# Substitutions in a nanobody against a Bacteroidota sorting domain

The site on this target, a secretion system C-terminal sorting domain-containing protein from unclassified Bacteroidota, posed a problem of mixed chemistry. Its strands and loops set hydrophobic side chains beside arginine, lysines and small hydroxyl groups, so a binder had to cover greasy surface while accommodating polar neighbours.

Target sequence: MKYKGNILVRQKLIALDVFPNPATTQVSFVLPEHQANTGHQALLRIFDLSGKQMAQIQVRDGKAVWNCGTIKPGLYVYSTALNGQKITGKIVVKQ

Starting nanobody: QVQLVETGGGSVQAGDSLTLSCAASERLLDFNAIGWYRQVPGKEREPVAALWNRNGDTNYADSVEGRFTISRDNAKNTMYLRMSSLKPEDTAVYYCAAERIDDSLDMNVYWGQGTQVTVSS

This is the structural model for those sequences.
């Protein structure tokens, strides 16, 4: 049995694919195909560790892209919502 | 109102160990993450260690990895930073922090007032 990405067993959990991480110029956020079929737009926000908002990006067709090529290297936090569930995680930006 | 209070700072010699404590006025599990930061005068505050409450993951600055350990005691609403093998470059004011993503998806960060750590050669 082979393992890929962050999926190990059951797909009942909402999984958001975030790549590349670490990132240099951009980060893609991809929702599972079935959970992206709502047709509505969602917002994804990016913060530095002090809570300063670095970006607000509209999620369209289950995808969002953050252009981070001019962002200081460091650790950042993203937040979004899917089906009323908050999804958060960490992003490492490198030069 | 969230309050965080650091204790345990002081002056030590290079190679010594020191443990910082941070007491919170709310349950630590009510935050998405908790962490420690430090600041040298004239420089930006930098992250040192973070702990994600959802899964217990930790992250450390490269300069402290293997020497510092973040931990928590949820019953006491207290987080800790155990610092070992201290170096003069670890001299800074250390701040504990807690972050919470609210229902509007905004990140709120709450800070302590800081505790000084000084490491002499």
């Amino acid at each position: 049995m082979k393992y890929k990405g962050n999926i190990l067993v059951r797909q009942k959990l909402i999984a958001l694919d975030v790549f590349p991480n670490p990132a240099t110029t951009q980060v893609s956020f991809v929702l599972p195909e079935h959970q992206a079929n709502t047709g509505h737009q969602a917002l994804l926000r990016i913060f530095d560790l002090s809570g300063k908002q670095m970006a607000q990006i509209q999620v369209r067709d289950g995808k969002a892209v953050w252009n981070c090529g001019t962002i200081k290297p460091g650790l950042y936090v993203y937040s979004t919502a899917l089906n009323g569930q908050k999804i958060t995680g960490k992003i490492v930006v490198k030069q | 109102q969230v309050q965080l209070v650091e204790t345990g700072g002081g002056s030590v010699q290079a190679g010594d160990s020191l443990t910082l404590s941070c007491a919170a006025s709310e349950r630590l599990l009510d935050f998405n993450a908790i962490g420690w930061y430090r600041q040298v005068p004239g420089k930006e505050r930098e992250p040192v260690a973070a702990l994600w409450n959802r899964n217990g993951d930790t992250n450390y600055a490269d300069s402290v990895e293997g020497r510092f350990t973040i931990s928590r005691d949820n019953a006491k609403n207290t987080m800790y930073l155990r610092m070992s093998s201290l170096k003069p470059e670890d001299t800074a004011v250390y701040y504990c922090a807690a972050e919470r993503i609210d229902d509007s998806l905004d990140m709120n960060v709450y800070w302590g007032q800081g505790t000084q750590v000084t490491v002499s050669s």

Residues were numbered sequentially along each chain, not by an antibody scheme. All structures and outcomes here were computed, and remain plausible predictions that no measurement has checked.

## Design 1: W52Y+N59W

In the binder's CDR2, W52 lay against target V77, G89 and K90, and N59 hydrogen-bonded to that same lysine. With W52Y+N59W, predicted affinity was lower than for the start. The complex could not be placed reliably, and the effects of the two substitutions could not be separated.

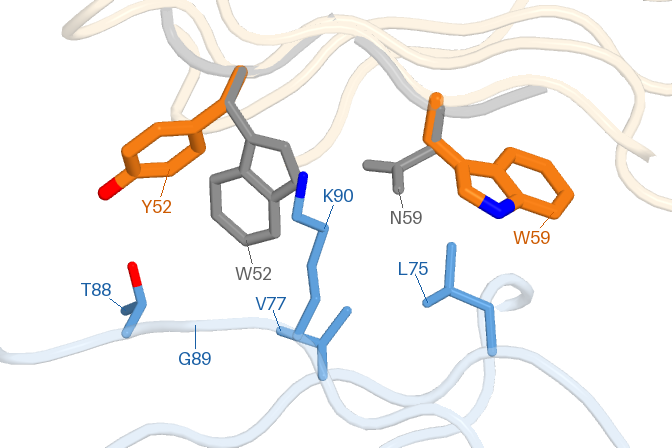
W52Y+N59W overlaid on the earlier pose, with old side chains gray, new ones orange, and target residues including V77, G89 and K90 blue. These views use one predicted model apiece and draw its polar contacts as dashes; the text goes by what most predictions agree on, which may be fewer bonds.

## Design 2: S104R+V109R

Two arginines entered CDR3, where the backbone of S104 had hydrogen-bonded to target R45 and V109 had touched target S50. Predicted affinity fell below that of the start. The new contacts were uncertain, though added positive charge may have suited this already basic site poorly.

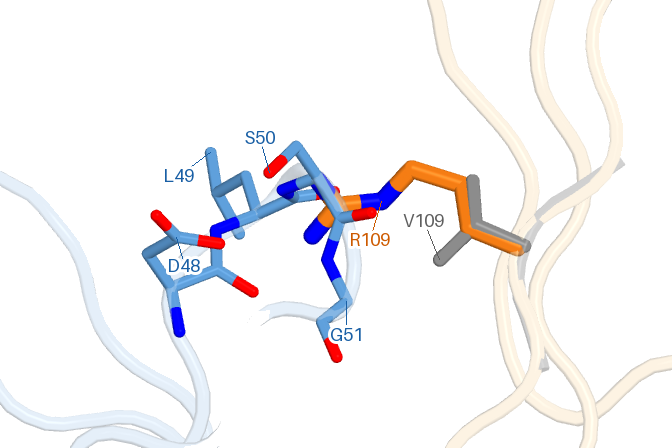
V109R overlaid on the earlier pose beside target D48, L49, S50 and G51.

## Design 3: S104G

S104G removed the side chain of the serine whose backbone bonded to target R45. The result was lower predicted affinity than the running best. No dependable pose emerged, but glycine may have made the loop too flexible.

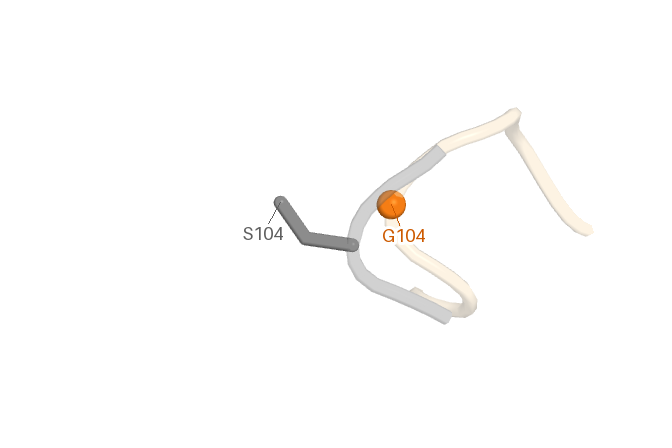
S104G, with no target residue near enough to be drawn.

## Design 4: W52T

Threonine replaced the CDR2 tryptophan that covered target V77, G89 and K90. Predicted affinity dropped, and the binding geometry was unresolved. A small branched residue probably could not replace a broad ring over the flat surface at a target glycine.

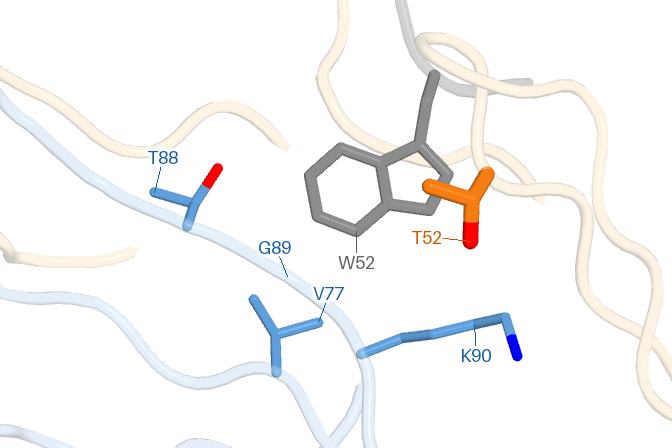
W52T with target V77, T88, G89 and K90.

## Design 5: L105F

L105F enlarged a CDR3 leucine that nestled against target T80, A81 and K86 while its backbone bonded to target S79. This design had lower predicted affinity than the start. Its contacts could not be assigned, though a rigid ring may have fitted the space poorly.

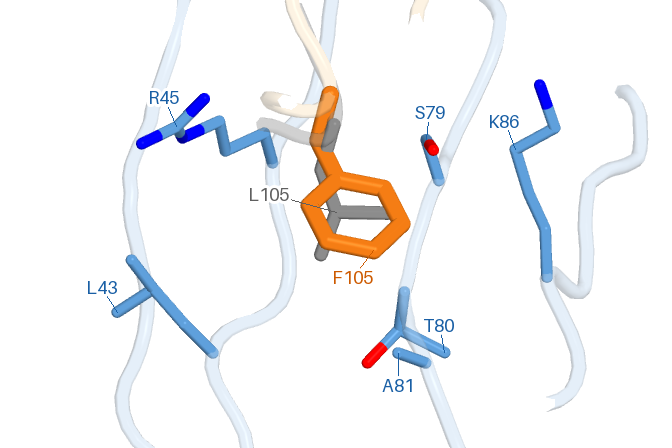
L105F among target L43, S79, T80, A81 and K86.

## Design 6: D106L

D106 in CDR3 formed a salt bridge with target R45. Changing it to leucine lowered predicted affinity and left no trustworthy pose. The likely cost was losing a polar partner for the arginine without adequate compensation.

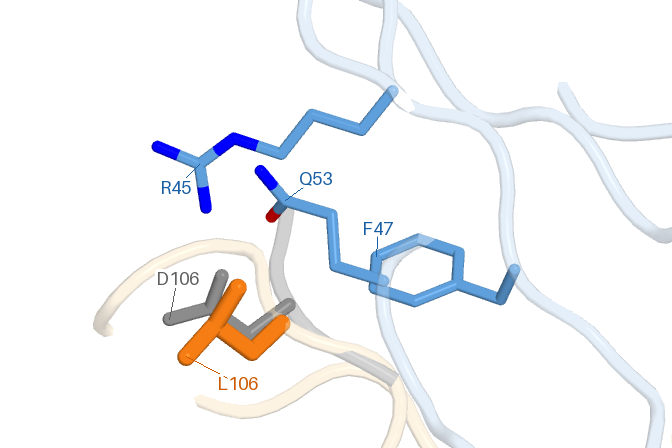
D106L overlaid on the earlier pose near target R45, F47 and Q53.

## Design 7: W52Y

W52Y, now alone, put a smaller aromatic at the position contacting target V77, G89 and K90. Predicted affinity was lower than for the running best, with the placement uncertain. Together with the threonine result, this suggested that the full breadth of tryptophan mattered.

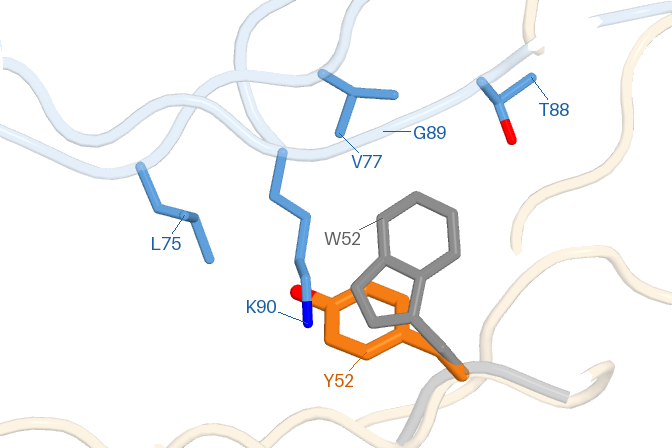
W52Y overlaid on the earlier pose near target L75, V77, G89 and K90.

## Design 8: S104V

Valine replaced binder S104, which reached target R45 through its backbone. Predicted affinity declined, and no reliable contacts were available to explain why. Since glycine and valine have very different backbone preferences, serine may have supported a loop shape that neither maintained.

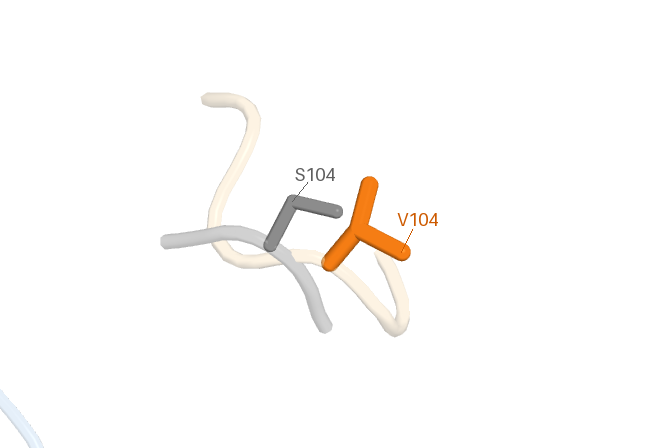
S104V overlaid on the earlier pose, with no target residue within drawing range.

## Design 9: D106K+V109I

This pair reversed the charge of the binder aspartate paired with target R45 and enlarged the valine touching target S50. It gave lower predicted affinity than the start. Repulsion between lysine and arginine was plausible, but the pose was unsettled and neither substitution was tested alone.

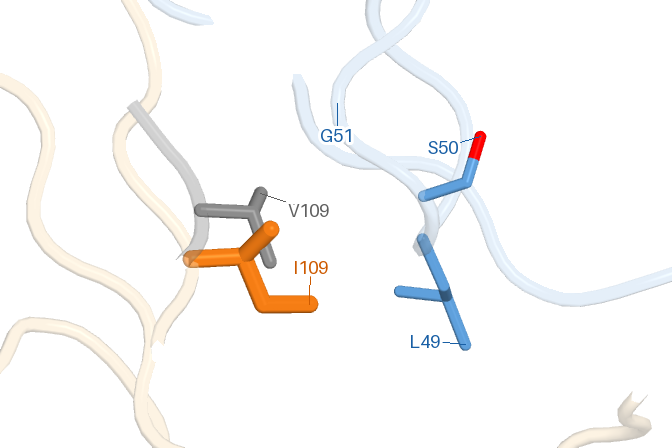
V109I beside target L49, S50 and G51.

## Design 10: L105N

L105N placed a polar amide where leucine had met target T80, A81 and K86. Predicted affinity went down, with no well-defined complex. Taken with phenylalanine, this suggested that both the shape and the hydrophobicity of leucine counted.

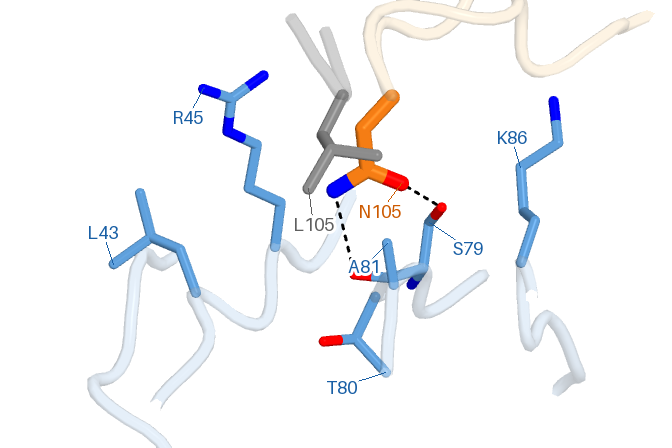
L105N among target L43, S79, T80, A81 and K86.

## Design 11: D106Y

Tyrosine replaced the binder aspartate that formed the salt bridge with target R45. Predicted affinity was higher, and this design became the running best.

Y106 hydrogen-bonded to target R45 and lay against both R45 and F47, while a salt bridge from framework E44 to target K72 disappeared. Tyrosine probably offered what leucine and lysine could not: an oxygen to partner the arginine, on a ring that covered the neighbouring surface.

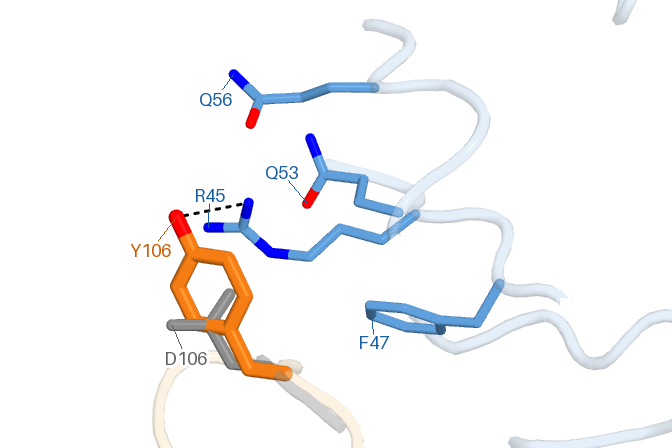
D106Y with target R45, F47, Q53 and Q56.

## Design 12: M107L

With D106Y carried forward, leucine replaced M107, a CDR3 residue touching target F47, L49, G51 and V77. Predicted affinity was much lower, and methionine stayed. No pose could be trusted, but in this background a branched side chain may have fitted less easily than flexible methionine.

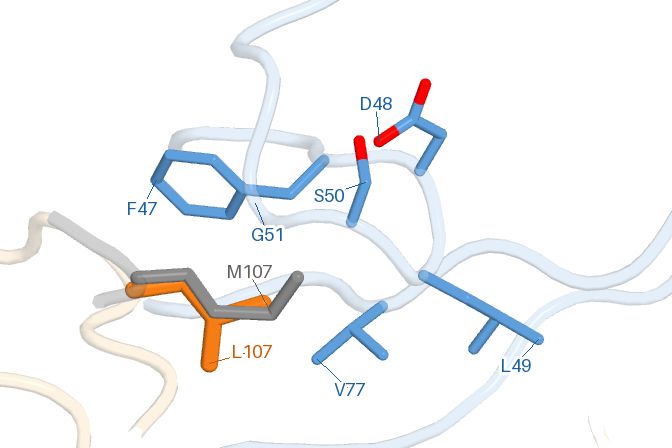
M107L near target F47, L49, G51 and V77.

## Design 13: E99L

E99L exchanged a CDR3 glutamate that only grazed target L49 and V77 for leucine. Predicted affinity rose sharply, making E99L+D106Y the running best.

L99 merely brushed target L49, and binder M107 lost its contact with target G51, so the contacts did not explain the gain. One possibility was relief from the cost of partly burying a carboxylate beside hydrophobic residues.

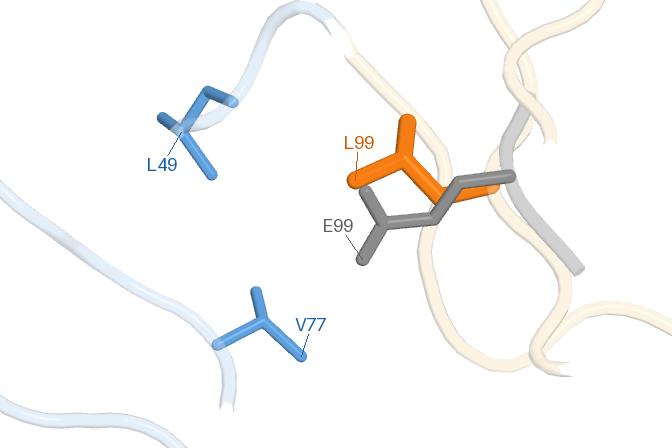
E99L with target L49 and V77.

## Design 14: N59Q+Y106D

N59Q lengthened a binder residue that now touched target L75 as well as bonding to K90, and Y106D removed the ring lying against target R45 and F47. Predicted affinity was far below that of the running best, so neither was kept.

Q59 retained the contact with target L75 but lost the hydrogen bond. D106 regained its salt bridge but gave up target F47. Either loss could have contributed.

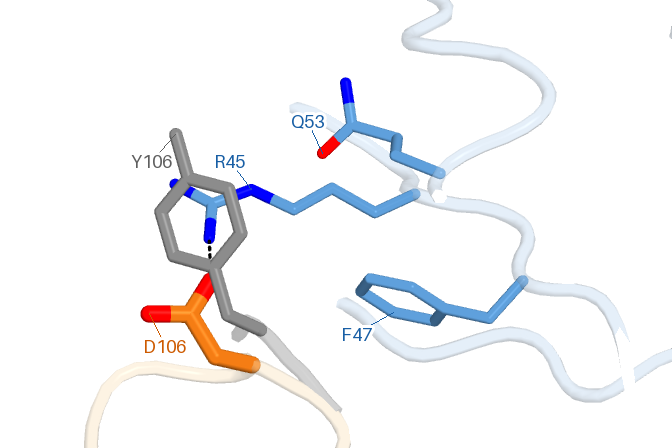
Y106D with target R45, F47 and Q53.

## Design 15: I101V+M107L

I101V shortened a CDR3 residue that rested on target S79 and T88 and bonded through its backbone to target K86. M107L replaced the methionine against target F47, L49 and V77. Together they gave higher predicted affinity, and both joined the running best.

V101 preserved the isoleucine's contacts, while L107 kept target F47 and V77 and traded L49 for G51. Because M107L had been strongly unfavourable before, its effect apparently depended on context. E99L, I101V or both may have let the loop accommodate it, and neither new substitution could be credited alone.

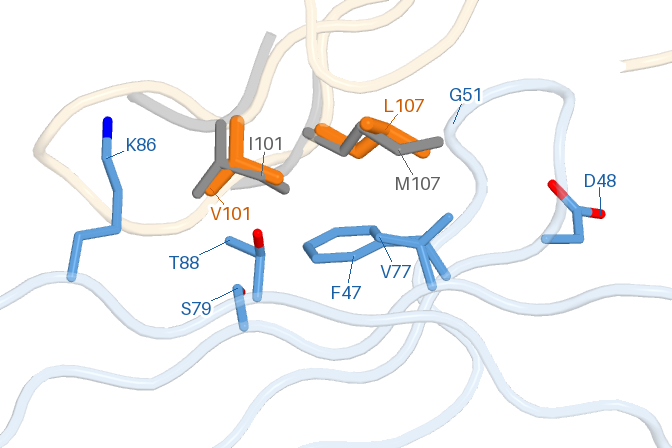
I101V+M107L with target F47, G51, V77, S79, K86 and T88.

## Design 16: V109S

Serine replaced the binder valine resting against target S50. Predicted affinity fell steeply, and the running best was unchanged.

S109 gained a hydrogen bond to the backbone of target S50, but binder S104 lost its bond to target R45. The new bond apparently did not repay the loss of nonpolar contact and a possible shift in the loop.

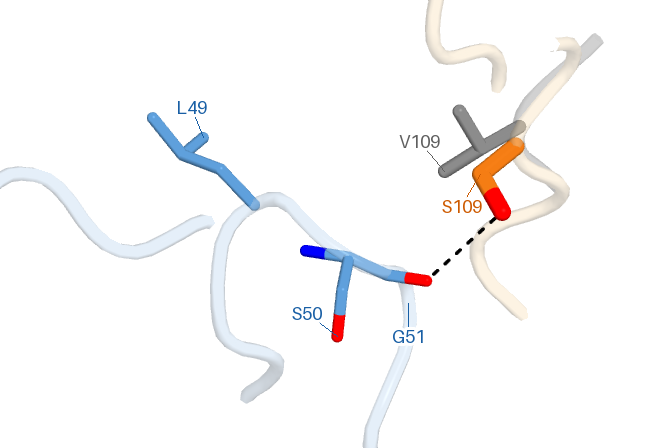
V109S beside target L49, S50 and G51.

## The resulting nanobody

Design 15 was the overall best. It carried E99L+I101V+D106Y+M107L, with much higher predicted affinity than the start and a confidently modelled interface.

Final sequence: QVQLVETGGGSVQAGDSLTLSCAASERLLDFNAIGWYRQVPGKEREPVAALWNRNGDTNYADSVEGRFTISRDNAKNTMYLRMSSLKPEDTAVYYCAALRVDDSLYLNVYWGQGTQVTVSS

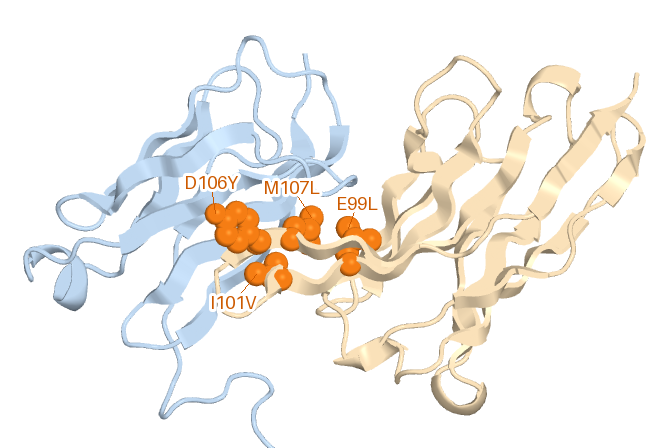
The whole final complex, with the target pale blue, the binder pale orange and side chains that differ from the start as orange spheres.

## What this target wants from a binder

The predictions favoured an interface carried mainly by CDR3. They preferred tyrosine at binder position 106 against target R45 and F47, leucine over glutamate at 99, leucine at 105, serine at 104 and valine at 109. Valine at 101 with leucine at 107 was favoured in the background containing L99 and Y106. Backbone hydrogen bonds from binder 101, 104 and 105 and a salt bridge from D103 to target K86 accompanied this packing.

In CDR2, the predictions favoured tryptophan at 52 over target V77, G89 and K90. Binder N59 and D57 supplied polar partners for that lysine, although neither was tested alone.

Changes to avoid, by these predictions, included shrinking binder W52, making L105 aromatic or polar, putting glycine or valine at 104, and putting serine at 109. Added positive charge in CDR3 also fared poorly, though it was only tried in paired substitutions. Overall, the modelled site favoured closely fitted nonpolar contact that still left its arginine and lysines with polar partners.